# An antibody Fv against a bacterial nuclease domain

An asparagine near the target's N terminus stood out at this site, hydrogen-bonded by a run of asparagines in the starting antibody's light chain. The target was the Phage-Barnase-EndoU-ColicinE5/D-RelE like nuclease 3 domain-containing protein from Eubacteriales. Every structure and outcome here was computed, and none was measured.

Target: MNNNIKPIINTPNIFSEYYEFISGYDYIYKSEGLVKHIEKRHPECIDYLSKLEEIISFPDYIGINPNEKEKSFELVKIFDANIQIGIKLDVSKDYLYVATLHTITNSKLQHRLKNGRLKKFDK

Starting Fv: VH: QVQLVQSGAEVKKPGSSVKVSCKASGGSISNYFFGWVRQAPGQGLEWVGSVVPFFDMANYARKFQGRVTITADKSSNIAYMELTSLRFEDTAVYYCARKRIPIPGITVSREQRFMIVWGQGTTVTVSS VL: QSALTQPPSASGSPGQSVTISCTGTYNDPGLLYRLSWYQQHAGKVPKLMIFEVSKRASGVPDRFSGSKSGNTASLTVSGLQAEDEADYYCSSFNNNNNTLVFGGGTKLTVL

Computed backbone of the complex, before any changes:
Amino acid sequence: MNNNIKPIINTPNIFSEYYEFISGYDYIYKSEGLVKHIEKRHPECIDYLSKLEEIISFPDYIGINPNEKEKSFELVKIFDANIQIGIKLDVSKDYLYVATLHTITNSKLQHRLKNGRLKKFDK
Amino acid sequence: QVQLVQSGAEVKKPGSSVKVSCKASGGSISNYFFGWVRQAPGQGLEWVGSVVPFFDMANYARKFQGRVTITADKSSNIAYMELTSLRFEDTAVYYCARKRIPIPGITVSREQRFMIVWGQGTTVTVSS
Amino acid sequence: QSALTQPPSASGSPGQSVTISCTGTYNDPGLLYRLSWYQQHAGKVPKLMIFEVSKRASGVPDRFSGSKSGNTASLTVSGLQAEDEADYYCSSFNNNNNTLVFGGGTKLTVL
Repeated sequence: MNNNIKPIINTPNIFSEYYEFISGYDYIYKSEGLVKHIEKRHPECIDYLSKLEEIISFPDYIGINPNEKEKSFELVKIFDANIQIGIKLDVSKDYLYVATLHTITNSKLQHRLKNGRLKKFDK
Repeated sequence: QVQLVQSGAEVKKPGSSVKVSCKASGGSISNYFFGWVRQAPGQGLEWVGSVVPFFDMANYARKFQGRVTITADKSSNIAYMELTSLRFEDTAVYYCARKRIPIPGITVSREQRFMIVWGQGTTVTVSS
Repeated sequence: QSALTQPPSASGSPGQSVTISCTGTYNDPGLLYRLSWYQQHAGKVPKLMIFEVSKRASGVPDRFSGSKSGNTASLTVSGLQAEDEADYYCSSFNNNNNTLVFGGGTKLTVL
């Protein structure tokens, strides 16, 4: 096991009320490759990597991408930009991890709320 | 297969300290969660605190904060609970118990994520 | 103050069914999703009986069952036997604050 792997945060209890598959996974991780992926593919989001704890603790919206085949969920937090993260269950390694971090437009956010992909996170 | 063996009974005076050990037999304790749970005579189970050696993370019940320190030594597979400023009401059997935490690359069955292994208990008597 | 509340006692005759409740607070949503039950005979260490609300631990007879409805979990012991006389505790881990919670315990008497 790689001693460099650290969790971002404990999985909030309430997430299991939204999606039962989250139950039993006490921690959400950030893989070693995530930072490099964001630097390469989404450099405008690099400053939001330091806000992952805030996004997970106090998201504005939660949902599931209907096109994703793996067990996953997504969180959206409104800052100056709308930040979406995707969290996946790695079935083979048995853990939850942040797989993606990127911006979404206000138009895309409203579309996803209208079609039920995202819903307001109710703490 | 895996056992938790605790240190022996202690008789202590009020105001003193006690340090109870809990040794895990077998392999590495890196993905363990060690919980310390006490039971006063005729009373229920009460959580004192816990440690996760892999994260070097300890947490304590509010009632014990400031008086308890819980640590683990991964090289010897021993967890410790030290309780200071002992009072008469600290007289209890102190159990260590453990569950396993899934970490990347180590699969843990659902049952093992609960406290299925308990030490034999350590009786601490606070008496003048 | 425990966030999990149990009745202090329960009783039944051999062959009957007894249900022990464990009620959470609304301040900790999601707490009951990982609720477990422990059995403790006098002078013995606690033993895990039920995990994840309703799943029996290895070696536990199927006359022990668990369930949840709203903010209350239940342990049901059917076909009551003399060896079922023990204390029973519900427990859950609160991920939000890293605390382990035990109910106050229920003494089950077999009459």

Antibody residues are marked HC (heavy chain) or LC (light chain) and numbered sequentially along each chain; unmarked residues belong to the target. Each design was compared with its parent, the best design up to that point.

## CDR-H3 at D94 and the light chain at N13 and E17

The first design changed HC R to K at position 113 in CDR-H3, where arginine formed a salt bridge with D94 and a hydrogen bond to the G24 backbone. It was predicted to bind better and became the parent. Lysine kept the salt bridge and lay against G24 and Y25, while HC P102 gained contacts with D26, Y27 and Y29. The slimmer cation may have let the loop settle closer.

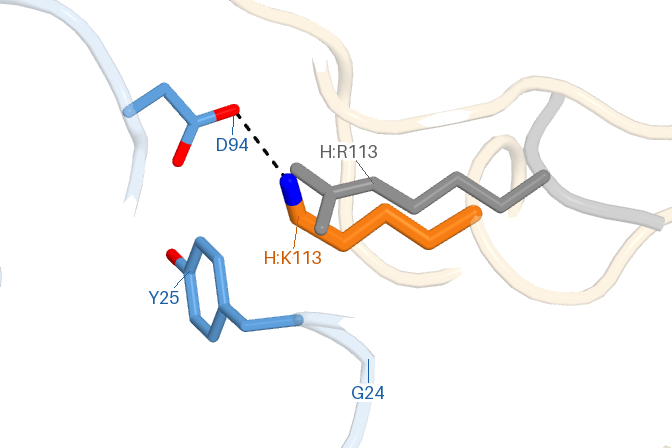
HC R to K at position 113 near G24, Y25 and D94, with the old side chain gray, the new one orange and target residues blue. Each close-up shows one of several predicted models, with close polar atoms joined by dashes; only those that persist from model to model count as bonds in the text.

In CDR-L3, LC N to E at position 96 replaced a residue that rested on N13 and bonded to its backbone. The design scored level with the parent and was set aside. Glutamate added contact with P12 and a further hydrogen bond to N13, without evident benefit.

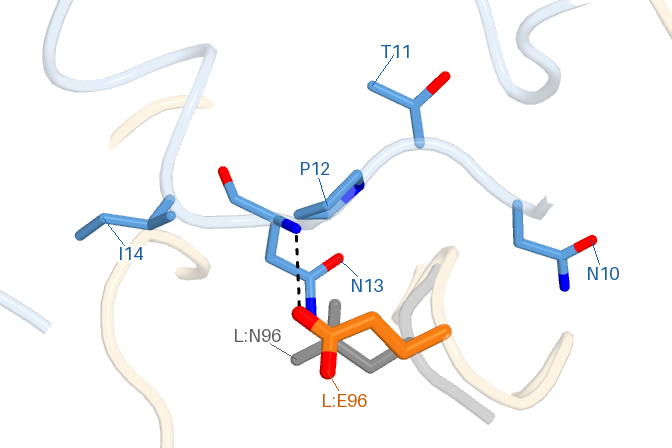
LC N to E at position 96 beside target residues N10 to I14.

LC G to N at position 30 altered a CDR-L1 glycine whose backbone bonded to E17. Predicted binding was worse. Asparagine only grazed N13, and both that bond and the contact of LC P29 with I14 disappeared. The loop may need glycine's small size or flexibility.

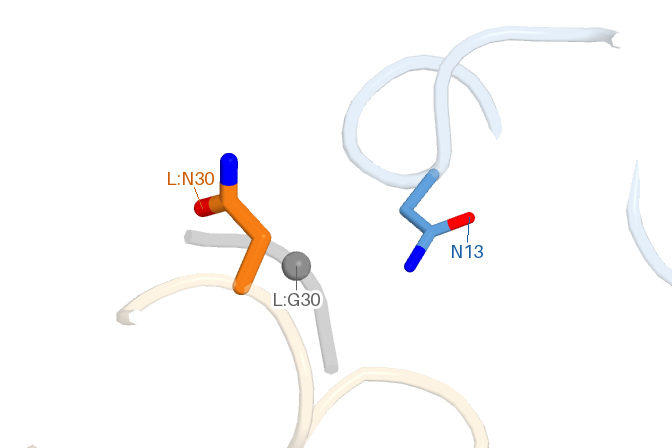
LC G to N at position 30 near N13, with the old binder laid onto the new pose.

The next design paired LC P to R at position 29 with LC N to S at position 95. Proline had touched I14, and asparagine had bonded to N10, T11, N13 and D26. The pair scored above the parent and was carried forward. Arginine retained I14 and added a salt bridge to E17, serine still bonded to N10 and T11, and LC N98 reached Y27. Charge pairing may have helped, but neither mutation was tested alone.

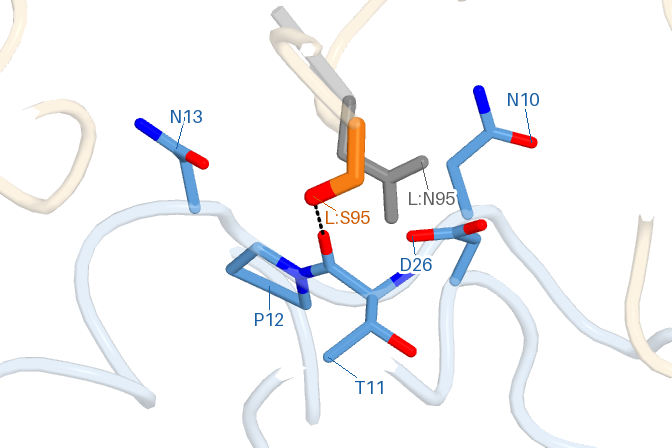
LC N to S at position 95 among N10, T11, N13 and D26.

## The CDR3 loops and their neighbours

HC P to N at position 104 came with LC F to P at position 93 and LC N to G at position 94. The original residues lay, respectively, against I5, Y29 and Y95, against D26, and lightly on N13. This design was predicted to bind far worse. HC N104 met only N3, and LC P93 left D26 for a backbone bond to N13, which LC G94 just brushed. Lost nonpolar packing or altered loop shapes could be responsible.

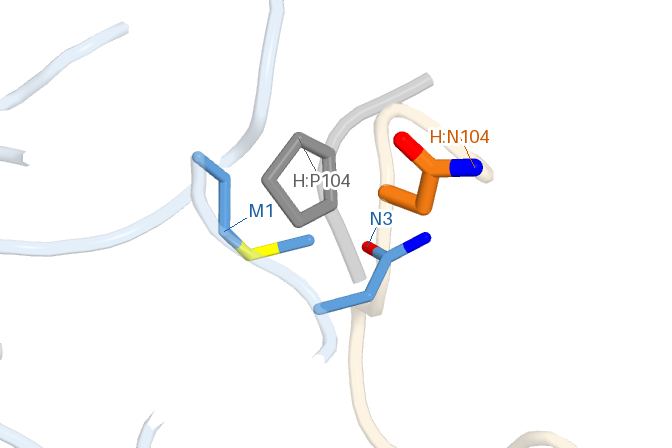
HC P to N at position 104 near M1 and N3, with the old binder laid onto the new pose.

HC T to H at position 107 replaced a threonine that bonded to the S92 backbone and rested on D94. Predicted binding was essentially unchanged, so the parent stayed. Histidine preserved both contacts and also leaned on S92, suggesting room for a larger polar residue.

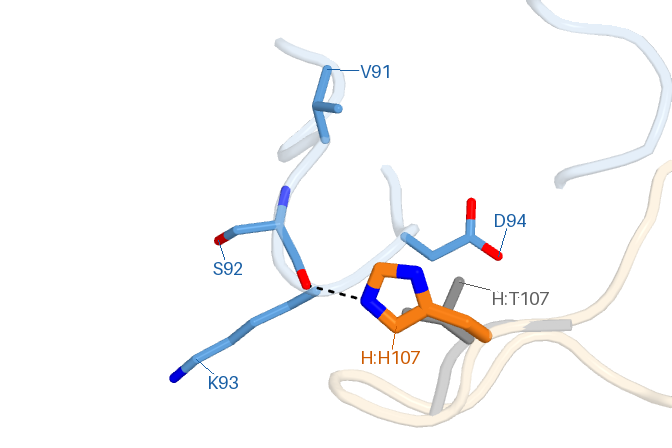
HC T to H at position 107 beside S92, K93 and D94.

The phenylalanine covering S23 and G24 was changed next, by HC F to L at position 114. This single mutation scored far below the parent. Leucine scarcely reached either residue. Glycine leaves its backbone exposed, and a flat ring probably covers that surface better than a shorter, branched side chain.

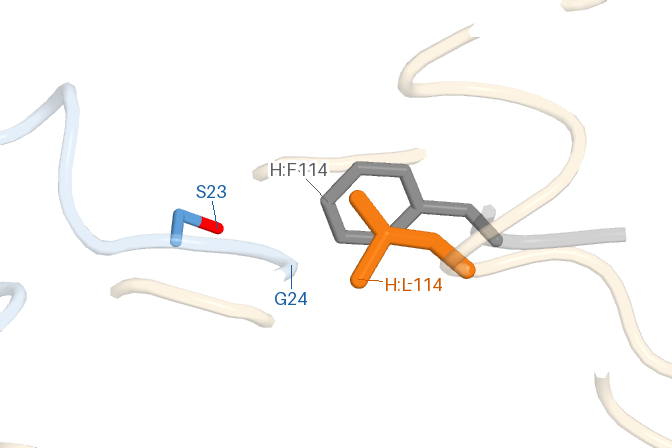
HC F to L at position 114 over S23 and G24.

Another design combined LC Y to T at position 33, LC N to E at position 96 and LC T to S at position 99. Tyrosine had lain on S16 and E17, asparagine had bonded to N10 and N13, and threonine had no stable contact. The combination was predicted to bind better and became the parent.

LC T33 now hydrogen-bonded to S16, LC E96 engaged P12 and N13, and LC S99 stayed clear. LC R34 traded its D26 salt bridge for a bond to S16, and LC Y26 reached D122. Since the glutamate alone had been neutral earlier, the smaller residue at LC 33 is a plausible but unproven contributor.

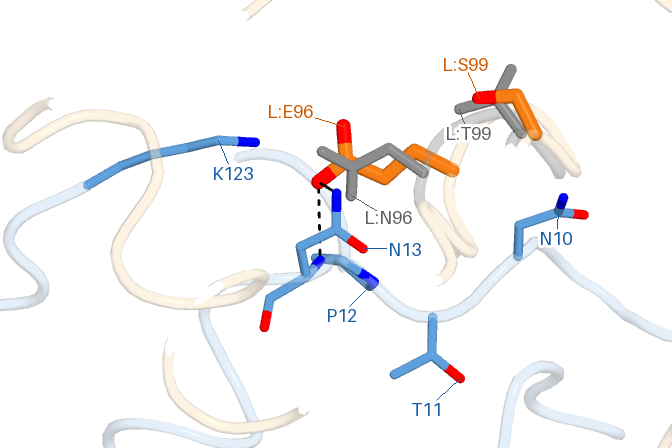
LC N to E at position 96 and T to S at position 99, with N10 to N13 and K123.

HC M to D at position 115 changed a residue with no lasting target contact. It scored on a par with the parent and was not kept. Aspartate also stayed off the target, which probably explains the indifference.

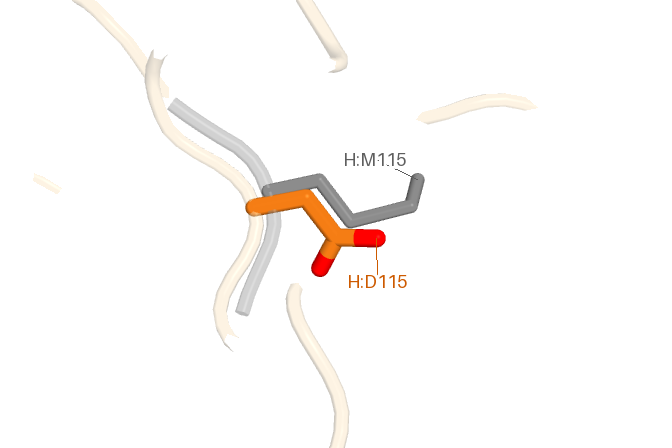
HC M to D at position 115, with no target residue close enough to draw.

## CDR-L1 and the heavy-chain contacts near the N terminus

HC F to L at position 55, where the ring met P7 and Y27, accompanied LC R to H at position 29, where arginine engaged I14, E17 and D122. Predicted binding hardly moved, and the parent remained. Leucine kept the ring's partners, whereas histidine kept only I14. The E17 salt bridge therefore seemed dispensable in this combination.

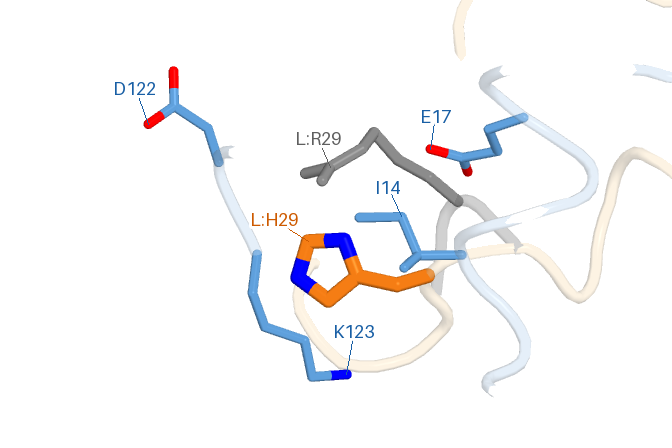
LC R to H at position 29 near I14, E17 and D122.

HC I to V at position 103 was tried with LC R to L at position 34. Isoleucine had skimmed Y29 and K93; arginine had bonded to N13 and S16 and touched S23. The design scored below the parent. Valine behaved like isoleucine, while leucine kept the packing without the hydrogen bonds, and LC T33 lost its bond to S16. A greasy residue in this polar patch is the likelier cause, though it was not isolated.

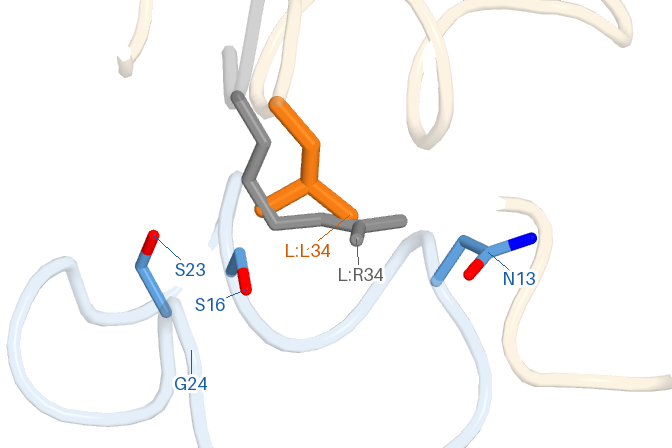
LC R to L at position 34 among N13, S16 and S23.

In CDR-H2, HC F to W at position 54 enlarged a ring that only brushed N3 and I5. The score was comparable to the parent's, and the mutation was dropped. Tryptophan rested on N3, a peripheral contact that apparently added little.

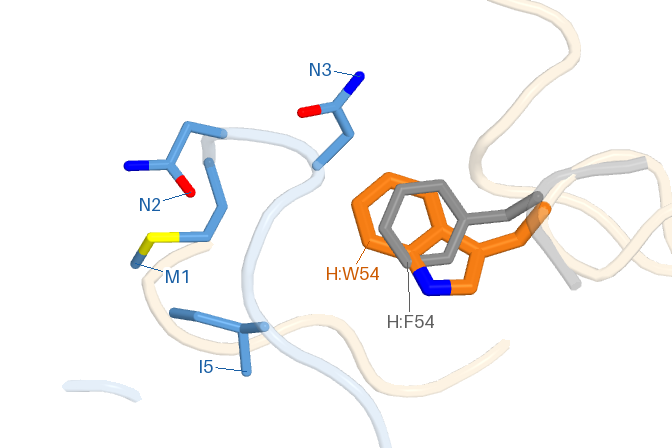
HC F to W at position 54 near N3 and I5.

## CDR-H3 together with the light-chain loops

HC P to V at position 104 was joined by LC R to P at position 29 and LC E to N at position 96. Proline had contacted Y29 and Y95; arginine I14, E17 and D122; and glutamate P12 and N13. Predicted binding was far worse. Valine held both tyrosines and added K93, but LC P29 kept only I14, LC N96 left P12, and LC R34 returned to D26. The light-chain reversions may have unsettled those loops.

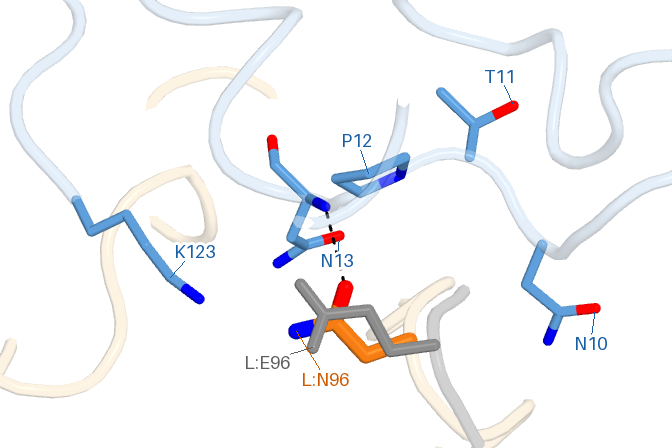
LC E to N at position 96 with N10 to N13 and K123.

A further design made HC P to L at position 104, HC V to I at position 108 and LC T to S at position 33. The old residues touched Y29 and Y95, bonded through the backbone to D94, and engaged S16 and E17, respectively. It scored about even with the parent, which was retained. Leucine met I5, K93 and Y95, and the other replacements preserved their contacts. HC P102 lost its hold on D26, Y27 and Y29 at no net cost, so that hold did not appear essential.

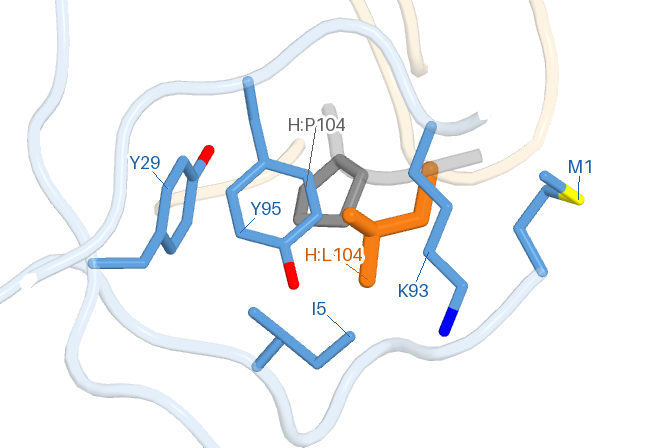
HC P to L at position 104 among I5, Y29, K93 and Y95.

HC K to R at position 113, where lysine engaged G24, Y25 and D94, was combined with LC R to P at position 29 and LC E to N at position 96. The latter two replaced the contacts with I14, E17 and D122, and with P12 and N13. This design scored far below the parent. Arginine kept the D94 salt bridge, but LC P29 made only glancing contact and LC N96 disengaged. Both designs with this pair of light-chain reversions fell sharply, implicating the pair without separating its members.

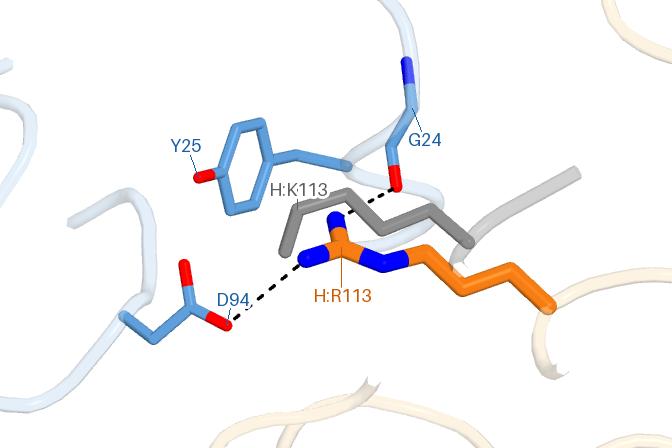
HC K to R at position 113 beside G24, Y25 and D94.

HC R to T at position 110 and LC F to L at position 93 replaced an arginine bonded to the S23 backbone and a ring lying on D26. Together they were predicted to bind far worse. Threonine made no stable contact, probably being too short, and leucine left D26 for a backbone bond to N13. Either loss could have mattered.

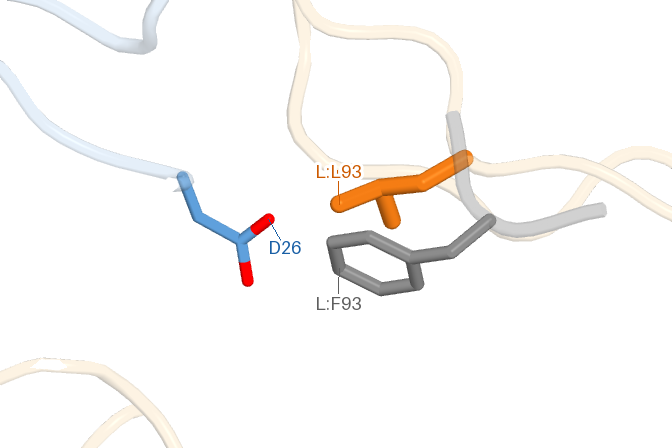
LC F to L at position 93 beside D26.

## What the target favored

The best design carried HC K113 and LC R29, T33, S95, E96 and S99. It scored far above the starting Fv, with a confidently predicted interface.

Final Fv: VH: QVQLVQSGAEVKKPGSSVKVSCKASGGSISNYFFGWVRQAPGQGLEWVGSVVPFFDMANYARKFQGRVTITADKSSNIAYMELTSLRFEDTAVYYCARKRIPIPGITVSREQKFMIVWGQGTTVTVSS VL: QSALTQPPSASGSPGQSVTISCTGTYNDRGLLTRLSWYQQHAGKVPKLMIFEVSKRASGVPDRFSGSKSGNTASLTVSGLQAEDEADYYCSSFNSENNSLVFGGGTKLTVL

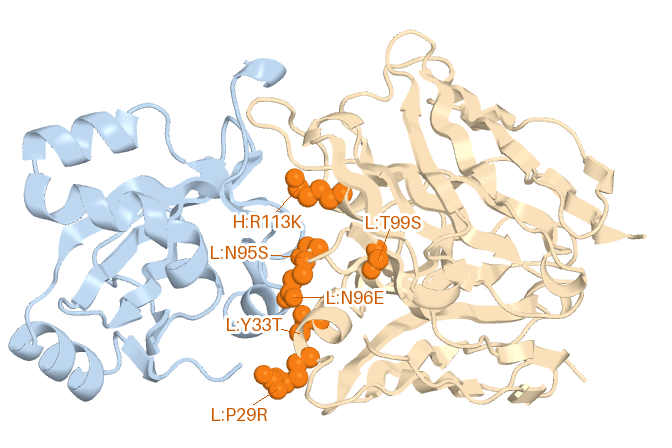
The final complex, with the target pale blue, the binder pale orange and side chains that differ from the start as orange spheres.

On the heavy chain, the predictions favored an aromatic ring at HC 114 over S23 and G24, and lysine over arginine at HC 113 beside D94. Less directly, they supported arginine at HC 110 reaching S23 and a nonpolar residue at HC 104 against Y95. HC 54, 107 and 115 tolerated the replacements tried but offered no gain.

On the light chain, the predictions favored glycine at LC 30. Evidence from combined mutations pointed to a small hydroxyl residue at LC 33 for S16, arginine at LC 34 for N13 and S16, and phenylalanine at LC 93 over D26. Arginine or histidine suited LC 29 beside I14, with serine at LC 95 and glutamate at LC 96 along N10 to N13.

The predictions argued against leucine at HC 114, asparagine at LC 30, and restoring LC P29 and LC N96 together. More tentatively, they discouraged removing the LC 93 ring or placing a nonpolar side chain in the polar patch around S16.